# Shaping a minibinder against UPF0398 protein LBUL_0921

The surface covered by this binder is a patchwork of loops and helices, with aromatic and aliphatic side chains lying among charged ones. It belongs to UPF0398 protein LBUL_0921 from Lactobacillus delbrueckii subsp. bulgaricus.

Target sequence: MQRIWISGYRGYELGTFGDKDPKITVIKYAIKQCLTNLLEEGQLDWVITGANLGVEQWSAEVALELRQDYNLRLAVMLPYLDFGSRWSENNQLKLQNLKNQADFWSATSKGPYQGGRQFREYQQFMFQHTDRALLVYDPEYPGKSKYDYEMIEKYLEKRDDYQLDLVDYYDLEQAARDYEGNQREW

The 81-residue minibinder starts as: MSRHEFARAGLTPKQRAMADAVTELLELIDSYDGNLEAQKEVFRQIVRLARAIVEKDPTGKVKEYMANVVVENAEDLGLDQ

Here is the predicted structure of the unmutated complex.
């Protein structure tokens, strides 16, 4: 059983304005290419992601798309039970839709938000219950996923049985070029 | 260089200015690492600015962007909005 933890930038960190921002299509394309390569080699069974707006939700959407053609499952994990309760009505509906469509969802803390310890417990759970991670993140441009990146890097120094892959800005720029080339008309 | 050109691509001048300003203010919050009270105070000023912008600019994309910045970072700092 191969389980991938996907995390990365929040939507606002990537400068996305609205759900139809063309950058979102490129970002999802890049994620989809990474996951498809693993699926074609028979090396992926679960996508496990959080529900933050941005890469985490977009990765969940990609997993749902790929689930139509591959034996792939999606788990959505929350750091606490009332996660997203203060989001806009539209964003709360998006979160509920992901929960409804996921093969599994849960919260690592069963109570409401109580502090930063809940985020640390969430991160430890995500690392401990996966075999590899894919971060849409560039260490030269730190963001909220800095903590995921630094924790995984620290564990990699002591463990050879976990793989971390990055989709950084160079990779995203290449994905944009590749995506545009594939969409040209004859 | 605070924000990569990929993140700035396709933005109107107003959207670009707003995204750049948000990045700088969040970096200021990060510069107070270990001083939660200072971080909270800077964040409260971001909330006041966001509310003023949203009141004067009714576009749904700008409103949604700023709302997400505020709510997501309030959760990170343990603040009620």
């Amino acid at each position: 059983m191969q389980r991938i933890w996907i995390s990365g930038y929040r939507g606002y960190e990537l400068g996305t304005f609205g759900d139809k921002d063309p950058k979102i299509t490129v970002i999802k394309y890049a994620i989809k290419q990474c996951l498809t390569n693993l699926l074609e080699e028979g090396q992926l069974d679960w996508v496990i992601t959080g529900a933050n707006l941005g890469v985490e939700q977009w990765s969940a959407e990609v997993a749902l798309e790929l689930r139509q053609d591959y034996n792939l499952r999606l788990a959505v994990m929350l750091p606490y039970l009332d996660f997203g309760s203060r989001w806009s009505e539209n964003n709360q509906l998006k979160l509920q839709n992901l929960k409804n469509q996921a093969d599994f969802w849960s919260a690592t803390s069963k109570g409401p938000y109580q502090g930063g310890r809940q985020f640390r417990e969430y991160q430890q759970f995500m690392f401990q219950h996966t075999d590899r991670a894919l971060l849409v993140y560039d260490p030269e441009y730190p963001g909220k996923s800095k903590y995921d990146y630094e924790m995984i890097e620290k564990y990699l120094e002591k463990r050879d049985d976990y793989q971390l892959d990055l989709v950084d800005y160079y990779d995203l720029e290449q994905a944009a070029r590749d995506y545009e080339g594939n969409q040209r008309e004859w | 260089m605070s924000r990569h050109e990929f993140a700035r691509a396709g933005l109107t001048p107003k959207q670009r200015a707003m995204a750049d300003a948000v990045t700088e203010l969040l970096e200021l919050i990060d510069s107070y690492d270990g001083n939660l009270e200072a971080q909270k105070e800077v964040f409260r000023q971001i909330v006041r600015l966001a509310r003023a912008i949203v009141e004067k600019d009714p576009t749904g994309k700008v409103k949604e962007y700023m709302a997400n910045v505020v709510v997501e970072n309030a959760e990170d700092l343990g603040l009620d909005q």

Every structure and binding verdict here comes from computation, with no experiment behind it. Each mutant is built from, and compared with, the baseline, meaning the best design so far. Replacements are always in the binder, and target residues are identified as such.

## Helices 1 and 3 and the surface they face

Problem: What follows from E72D, which shortens an acidic side chain in helix 3?

Solution: The replacement is predicted to be beneficial and enters the baseline. E72 forms a salt bridge with target R10 and rests against target Y12 and L53. D72 keeps the bridge, lies against target R10 and Y12, and adds a hydrogen bond to that tyrosine. The shorter reach probably positions the carboxylate to serve both partners, outweighing losses that include the bridge from binder D76 to target R10.

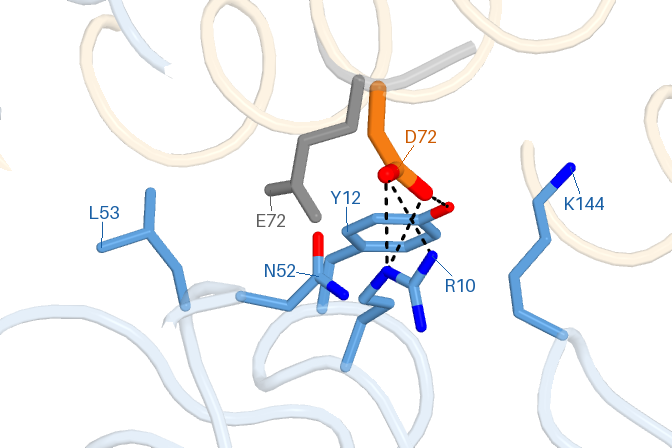
E72D, with the old side chain in gray, the new one in orange, and target R10, Y12, N52, L53 and K144 in blue. Dashes in these pictures mark polar contacts in a single prediction; some don't hold up in repeat predictions, and the text doesn't count them.

Problem: How does A19F+Q81L fare, with replacements in helix 1 and at the C-terminus?

Solution: It is predicted to be slightly beneficial, and both replacements are kept. A19 has no steady partner, whereas F19 lies on target G15, where the lack of a side chain can let a ring approach the backbone. Position 81 only grazes target R86 either way. F19 is the likelier contributor, though it is not tested alone.

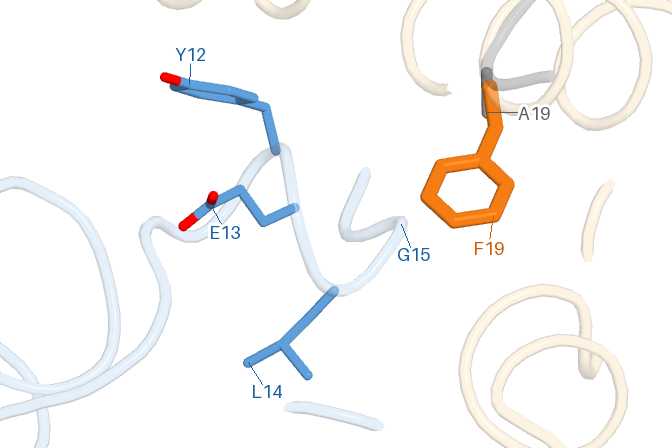
A19F beside target Y12, E13, L14 and G15.

Problem: What does L26V+Y65L+V69L do across helices 1 and 3?

Solution: This mutant is predicted to be strongly deleterious and is dropped. V26 scarcely reaches target Y12, which L26 rests against. L65 still meets target Y12 and F17 but loses the hydrogen bond to the former's backbone, while L69 retains contact with target Y12. Reshaping three side chains around one ring may spoil the fit, but no single replacement can be blamed.

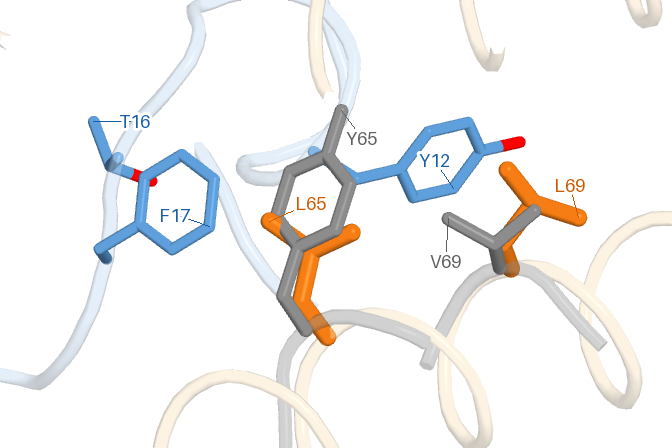
Y65L+V69L with target Y12, T16 and F17.

Problem: What is the effect of M1S+Y65F+D76F+L79V, spanning helix 3 and both terminal loops?

Solution: The set is predicted to be slightly beneficial and becomes the baseline. F76 trades a salt bridge with target K144 for packing against that lysine and target Y147, plausibly using the lysine's hydrocarbon stem. F65 stays on target Y12 and F17 without the tyrosine's hydrogen bond, so losing that bond is unlikely to explain the previous result alone. S1 gives up contact with target Y170, and V79 preserves a backbone hydrogen bond to target R86.

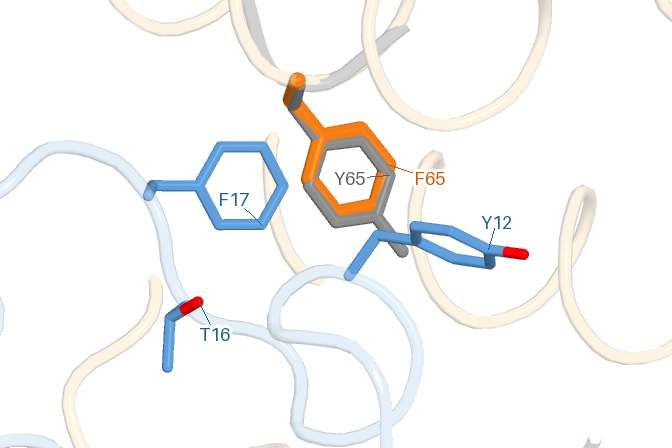
Y65F near target Y12, T16 and F17.

Problem: Does V71Q+G78F, in helix 3 and the following loop, change the prediction?

Solution: The pair is predicted to be neutral, so the baseline stands. Position 71 leaves target R86 for W87 and hydrogen bonds to target N91 and the S88 backbone. F78 covers target Y113, Q114 and G115, where glycine made little contact. The cost of stripping water from glutamine, and a lost backbone bond from binder E75 to target Y113, may cancel these gains.

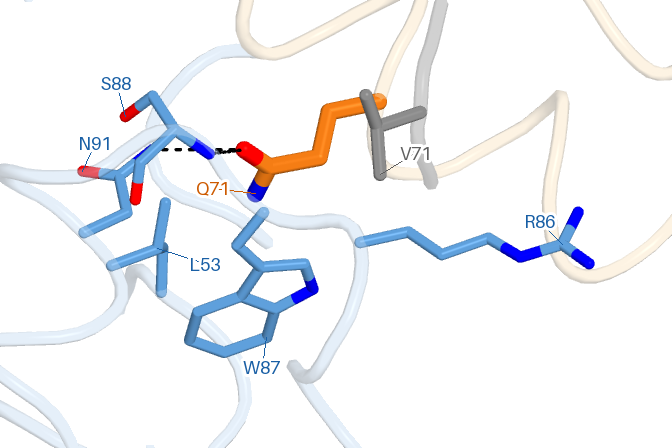
V71Q among target L53, R86, W87, S88 and N91.

Problem: A7M+F65Y+D72E enlarges an N-terminal loop residue and restores two starting residues in helix 3. What results?

Solution: The combination is predicted to be deleterious and is set aside. E72 touches target Y12 and L53 but makes neither the salt bridge nor the hydrogen bond of D72. M7 loses its backbone bond to target K23, while Y65 regains one to the backbone of target Y12. Given the earlier effect of E72D alone, its reversal is the leading suspect.

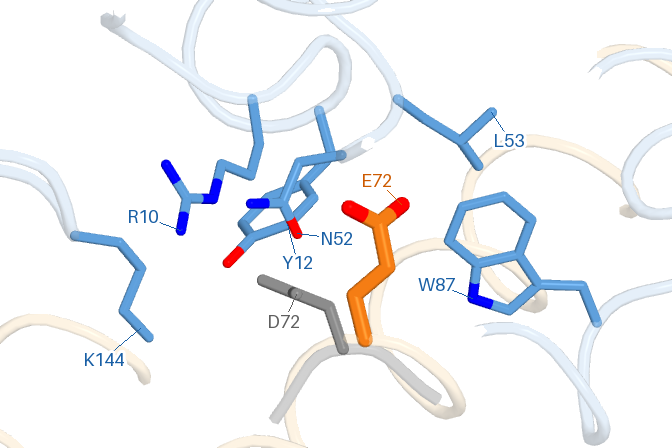
D72E with target R10, Y12, N52 and L53.

Problem: How does helix 3 respond to N73Y+F76V?

Solution: These replacements are predicted to be deleterious, and neither is kept. N73 hydrogen bonds to target Y12 and K144, whereas Y73 merely leans on them. V76 leaves target K144 and Y147 for F119 and a backbone bond to target Y113. Either the lost polar bonds or the lost ring at 76 could be responsible.

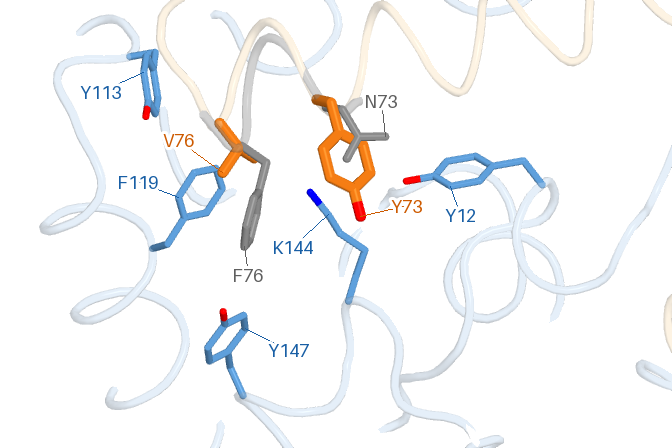
N73Y+F76V with target Y12, Y113, F119, K144 and Y147.

## The N-terminal loop and the helical face

Problem: What comes of R3F+D72E, pairing a loop aromatic with the longer acid in helix 3?

Solution: The mutant is predicted to be slightly deleterious and is not adopted. R3 only brushes target Y141, but F3 nestles among target Y9, L14, D138, Y141, D168, Y169 and L172. Meanwhile E72 again lacks the polar bonds of D72, and binder F6 loses target V26 and I27. The new ring may offset some of that cost, but its own effect is unknown.

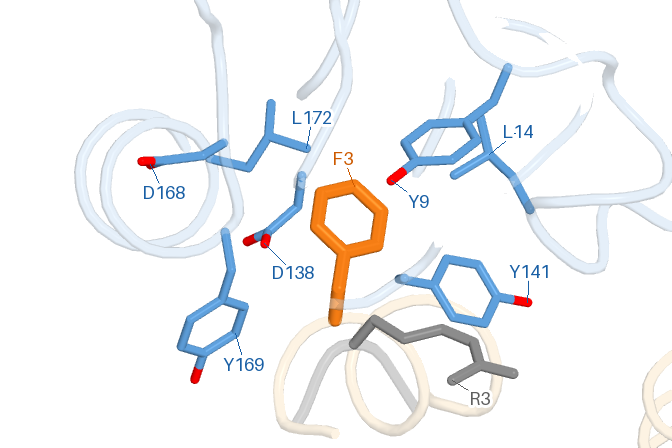
R3F amid target Y9, L14, Y141, Y169 and L172.

Problem: What happens when F65M exchanges a helix 3 ring for a flexible chain?

Solution: The exchange is predicted to be neutral, and F65 stays. Both side chains lie against target Y12 and F17, suggesting that a hydrophobic group of suitable reach can serve here without being aromatic.

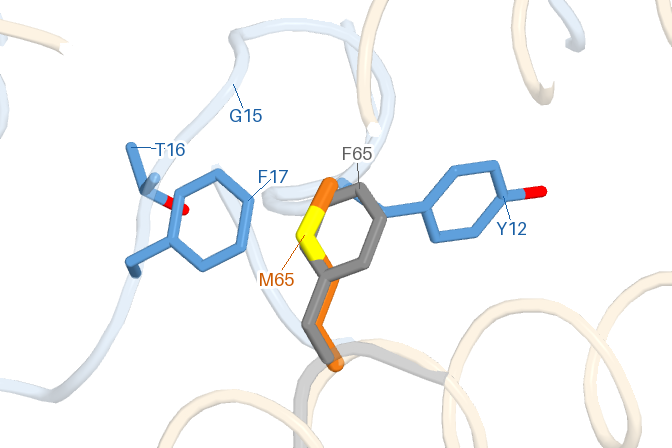
F65M beside target Y12, G15, T16 and F17.

Problem: How does F19N, a small polar replacement in helix 1, compare?

Solution: It is predicted to be neutral, leaving F19 in place. The ring touches target E13 and G15, while asparagine meets target F17 instead. Binder S1 also gains backbone hydrogen bonds with target Y141 and P142. Position 19 appears tolerant, although those distant gains could mask a cost.

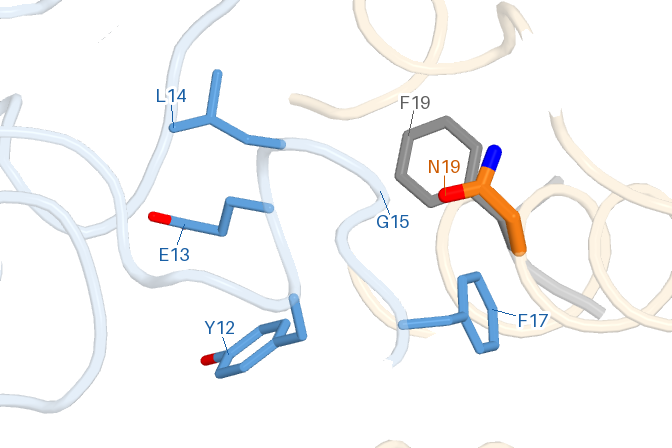
F19N with target E13, L14, G15 and F17.

Problem: What does S2G+R3N+V71I do in the N-terminal loop and helix 3?

Solution: Together they are predicted to be slightly beneficial, and all three carry forward. Positions 2 and 3 remain at the fringe of the interface. I71 keeps valine's contact with target R86 and also reaches target W87, a natural partner for extra hydrocarbon. That may explain the gain, but a salt bridge also appears between binder D30 and target K146, and no replacement is isolated.

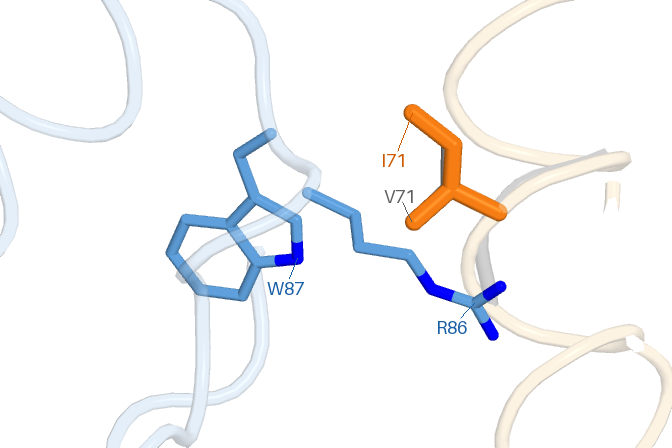
V71I next to target R86 and W87.

Problem: Where does F6V+D72Q+D80E, altering both terminal loops and helix 3, leave the design?

Solution: It is predicted to be deleterious, so the baseline holds. V6 retains target Y169 and E173 but loses target K23, V26, I27 and L172, leaving much of a hydrophobic patch uncovered. Uncharged Q72 lacks the salt bridge to target R10 and the hydrogen bond to target Y12. Position 80 stays peripheral, making the other two the likely causes.

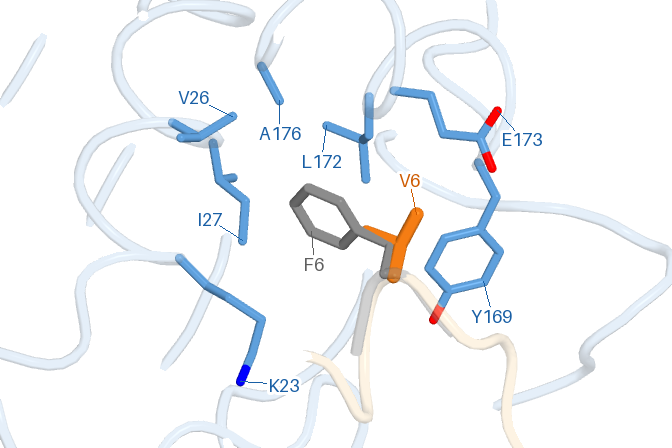
F6V among target K23, V26, I27, Y169 and L172.

## Around the rim and across the centre

Problem: What is expected from I29M in helix 1?

Solution: This replacement is predicted to be slightly beneficial and joins the baseline. I29 has no lasting target contact, and M29 only skims target K144. The bridge from binder D30 to target K146 disappears. The contacts do not explain the gain.

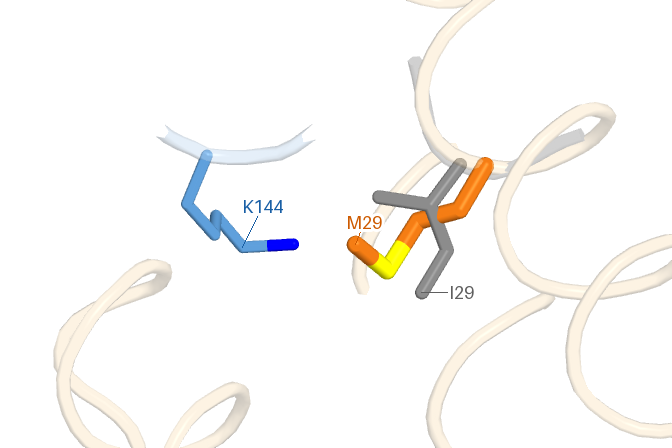
I29M near target K144.

Problem: H4R+N68D adds opposite charges to the N-terminal loop and helix 3. Does it matter?

Solution: The pair is predicted to be neutral and is not retained. H4 touches target Y141, Y169 and E173, while R4 keeps only the first. Position 68 hardly engages target Y12, L53 and N91 in either form. Gains elsewhere, including a hydrogen bond from binder S1 to target Y141, may compensate.

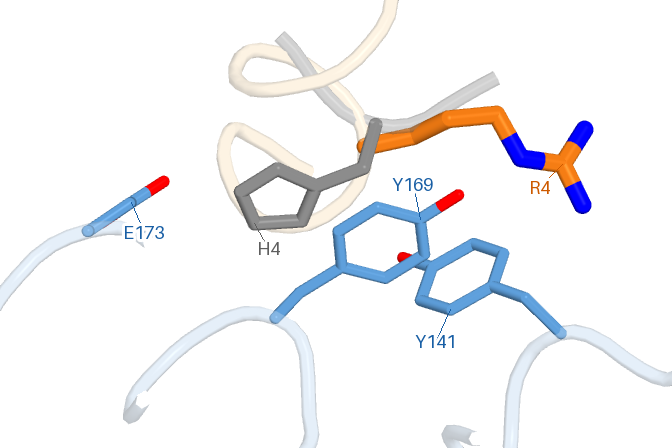
H4R with target Y141, Y169 and E173.

Problem: How do the larger side chains of G2L+I71W+D72W fare in the N-terminal loop and helix 3?

Solution: They are predicted to be deleterious as a group and are discarded. L2 remains marginal, and W71 holds target R86 but loses W87. W72 spreads over target R10, Y12, N52 and K144 and hydrogen bonds to the asparagine, yet forfeits both polar links of D72. Broader contact seems a poor substitute for a well-placed charge, though W71 may share the blame.

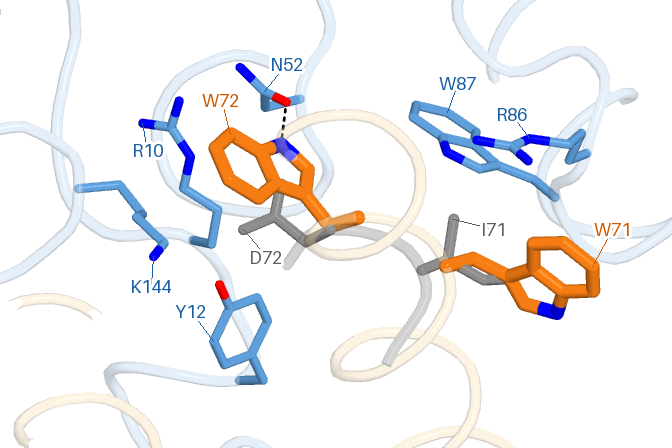
I71W+D72W with target R10, Y12, N52, R86, W87 and K144.

Problem: What is the net effect of G2L+A7T+Q15R+F19H, in the N-terminal loop and helix 1?

Solution: The mutant is predicted to be neutral, and the baseline is unchanged. T7 keeps alanine's contacts and adds target Y169, R15 stays on target F17, and L2 remains at the edge. H19 retains target G15 but swaps packing on target E13 and L14 for hydrogen bonds to the backbone of target Y12 and E13. Such bonds may gain little over those made with water.

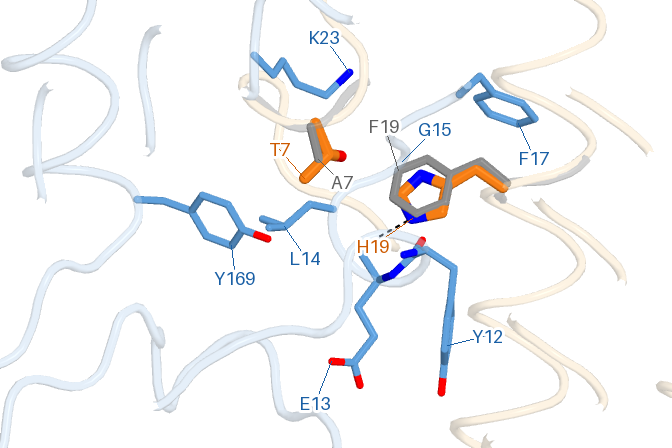
A7T+F19H with target Y12, E13, L14, G15, K23 and Y169.

Problem: What follows when K61L removes a charge from helix 3?

Solution: The change is predicted to be neutral, and K61 remains. Lysine lies against target F17, while leucine makes only glancing contact with target F17 and G18. Either the original contact matters little, or a new hydrogen bond from binder D33 to target Y147 helps balance its loss.

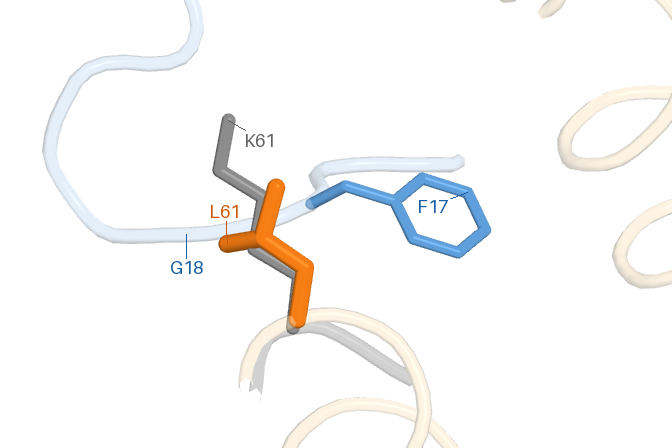
K61L beside target F17 and G18.

Problem: How does H4Q, an amide in place of a ring in the N-terminal loop, compare?

Solution: It is predicted to be deleterious, though with some doubt, and H4 is kept. Q4 holds target Y141 and Y169 but loses E173, and binder E5 now sits near that target glutamate. Since R4 also loses this contact in a neutral mutant, repulsion between the acids may matter more than the missing contact itself.

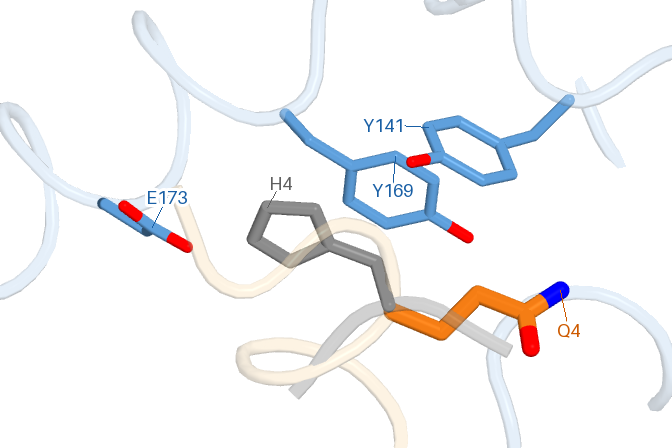
H4Q with target Y141, Y169 and E173.

## The interface as a whole

The best design is the baseline reached with I29M, carrying M1S+S2G+R3N+A19F+I29M+Y65F+V71I+E72D+D76F+L79V+Q81L. Together these replacements are predicted to be strongly beneficial relative to the start, and the interface is modelled with confidence.

Final sequence: SGNHEFARAGLTPKQRAMFDAVTELLELMDSYDGNLEAQKEVFRQIVRLARAIVEKDPTGKVKEFMANVVIDNAEFLGVDL

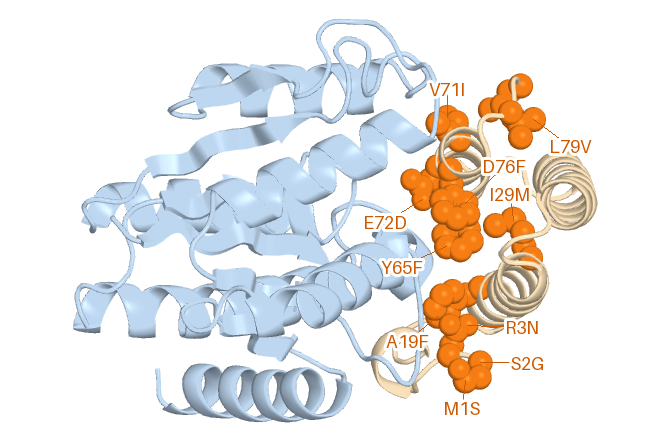
The final complex, with the target in pale blue, the binder in pale orange, and side chains that differ from the start as orange spheres.

The predictions most clearly favor aspartate at binder position 72, where it engages both target R10 and Y12. Around that tyrosine they favor hydrophobic L26, V69 and either phenylalanine or methionine at 65, with N73 supplying hydrogen bonds. Support is less direct, coming from combined replacements, for I71 against target R86 and W87, F76 against target K144 and Y147, and F6 on the patch around target V26, I27 and L172. Histidine at binder position 4 is probably preferable to glutamine, while positions 19 and 61 tolerate the alternatives tried.

The predictions disfavor every mutant that puts glutamate, glutamine or tryptophan at 72, along with combinations that shrink F6, replace N73 and F76 together, or reshape the hydrophobic side chains around target Y12 all at once. Added contact alone is an unreliable guide: the favored binder keeps a short acid at the centre and well-fitted hydrophobic side chains around it.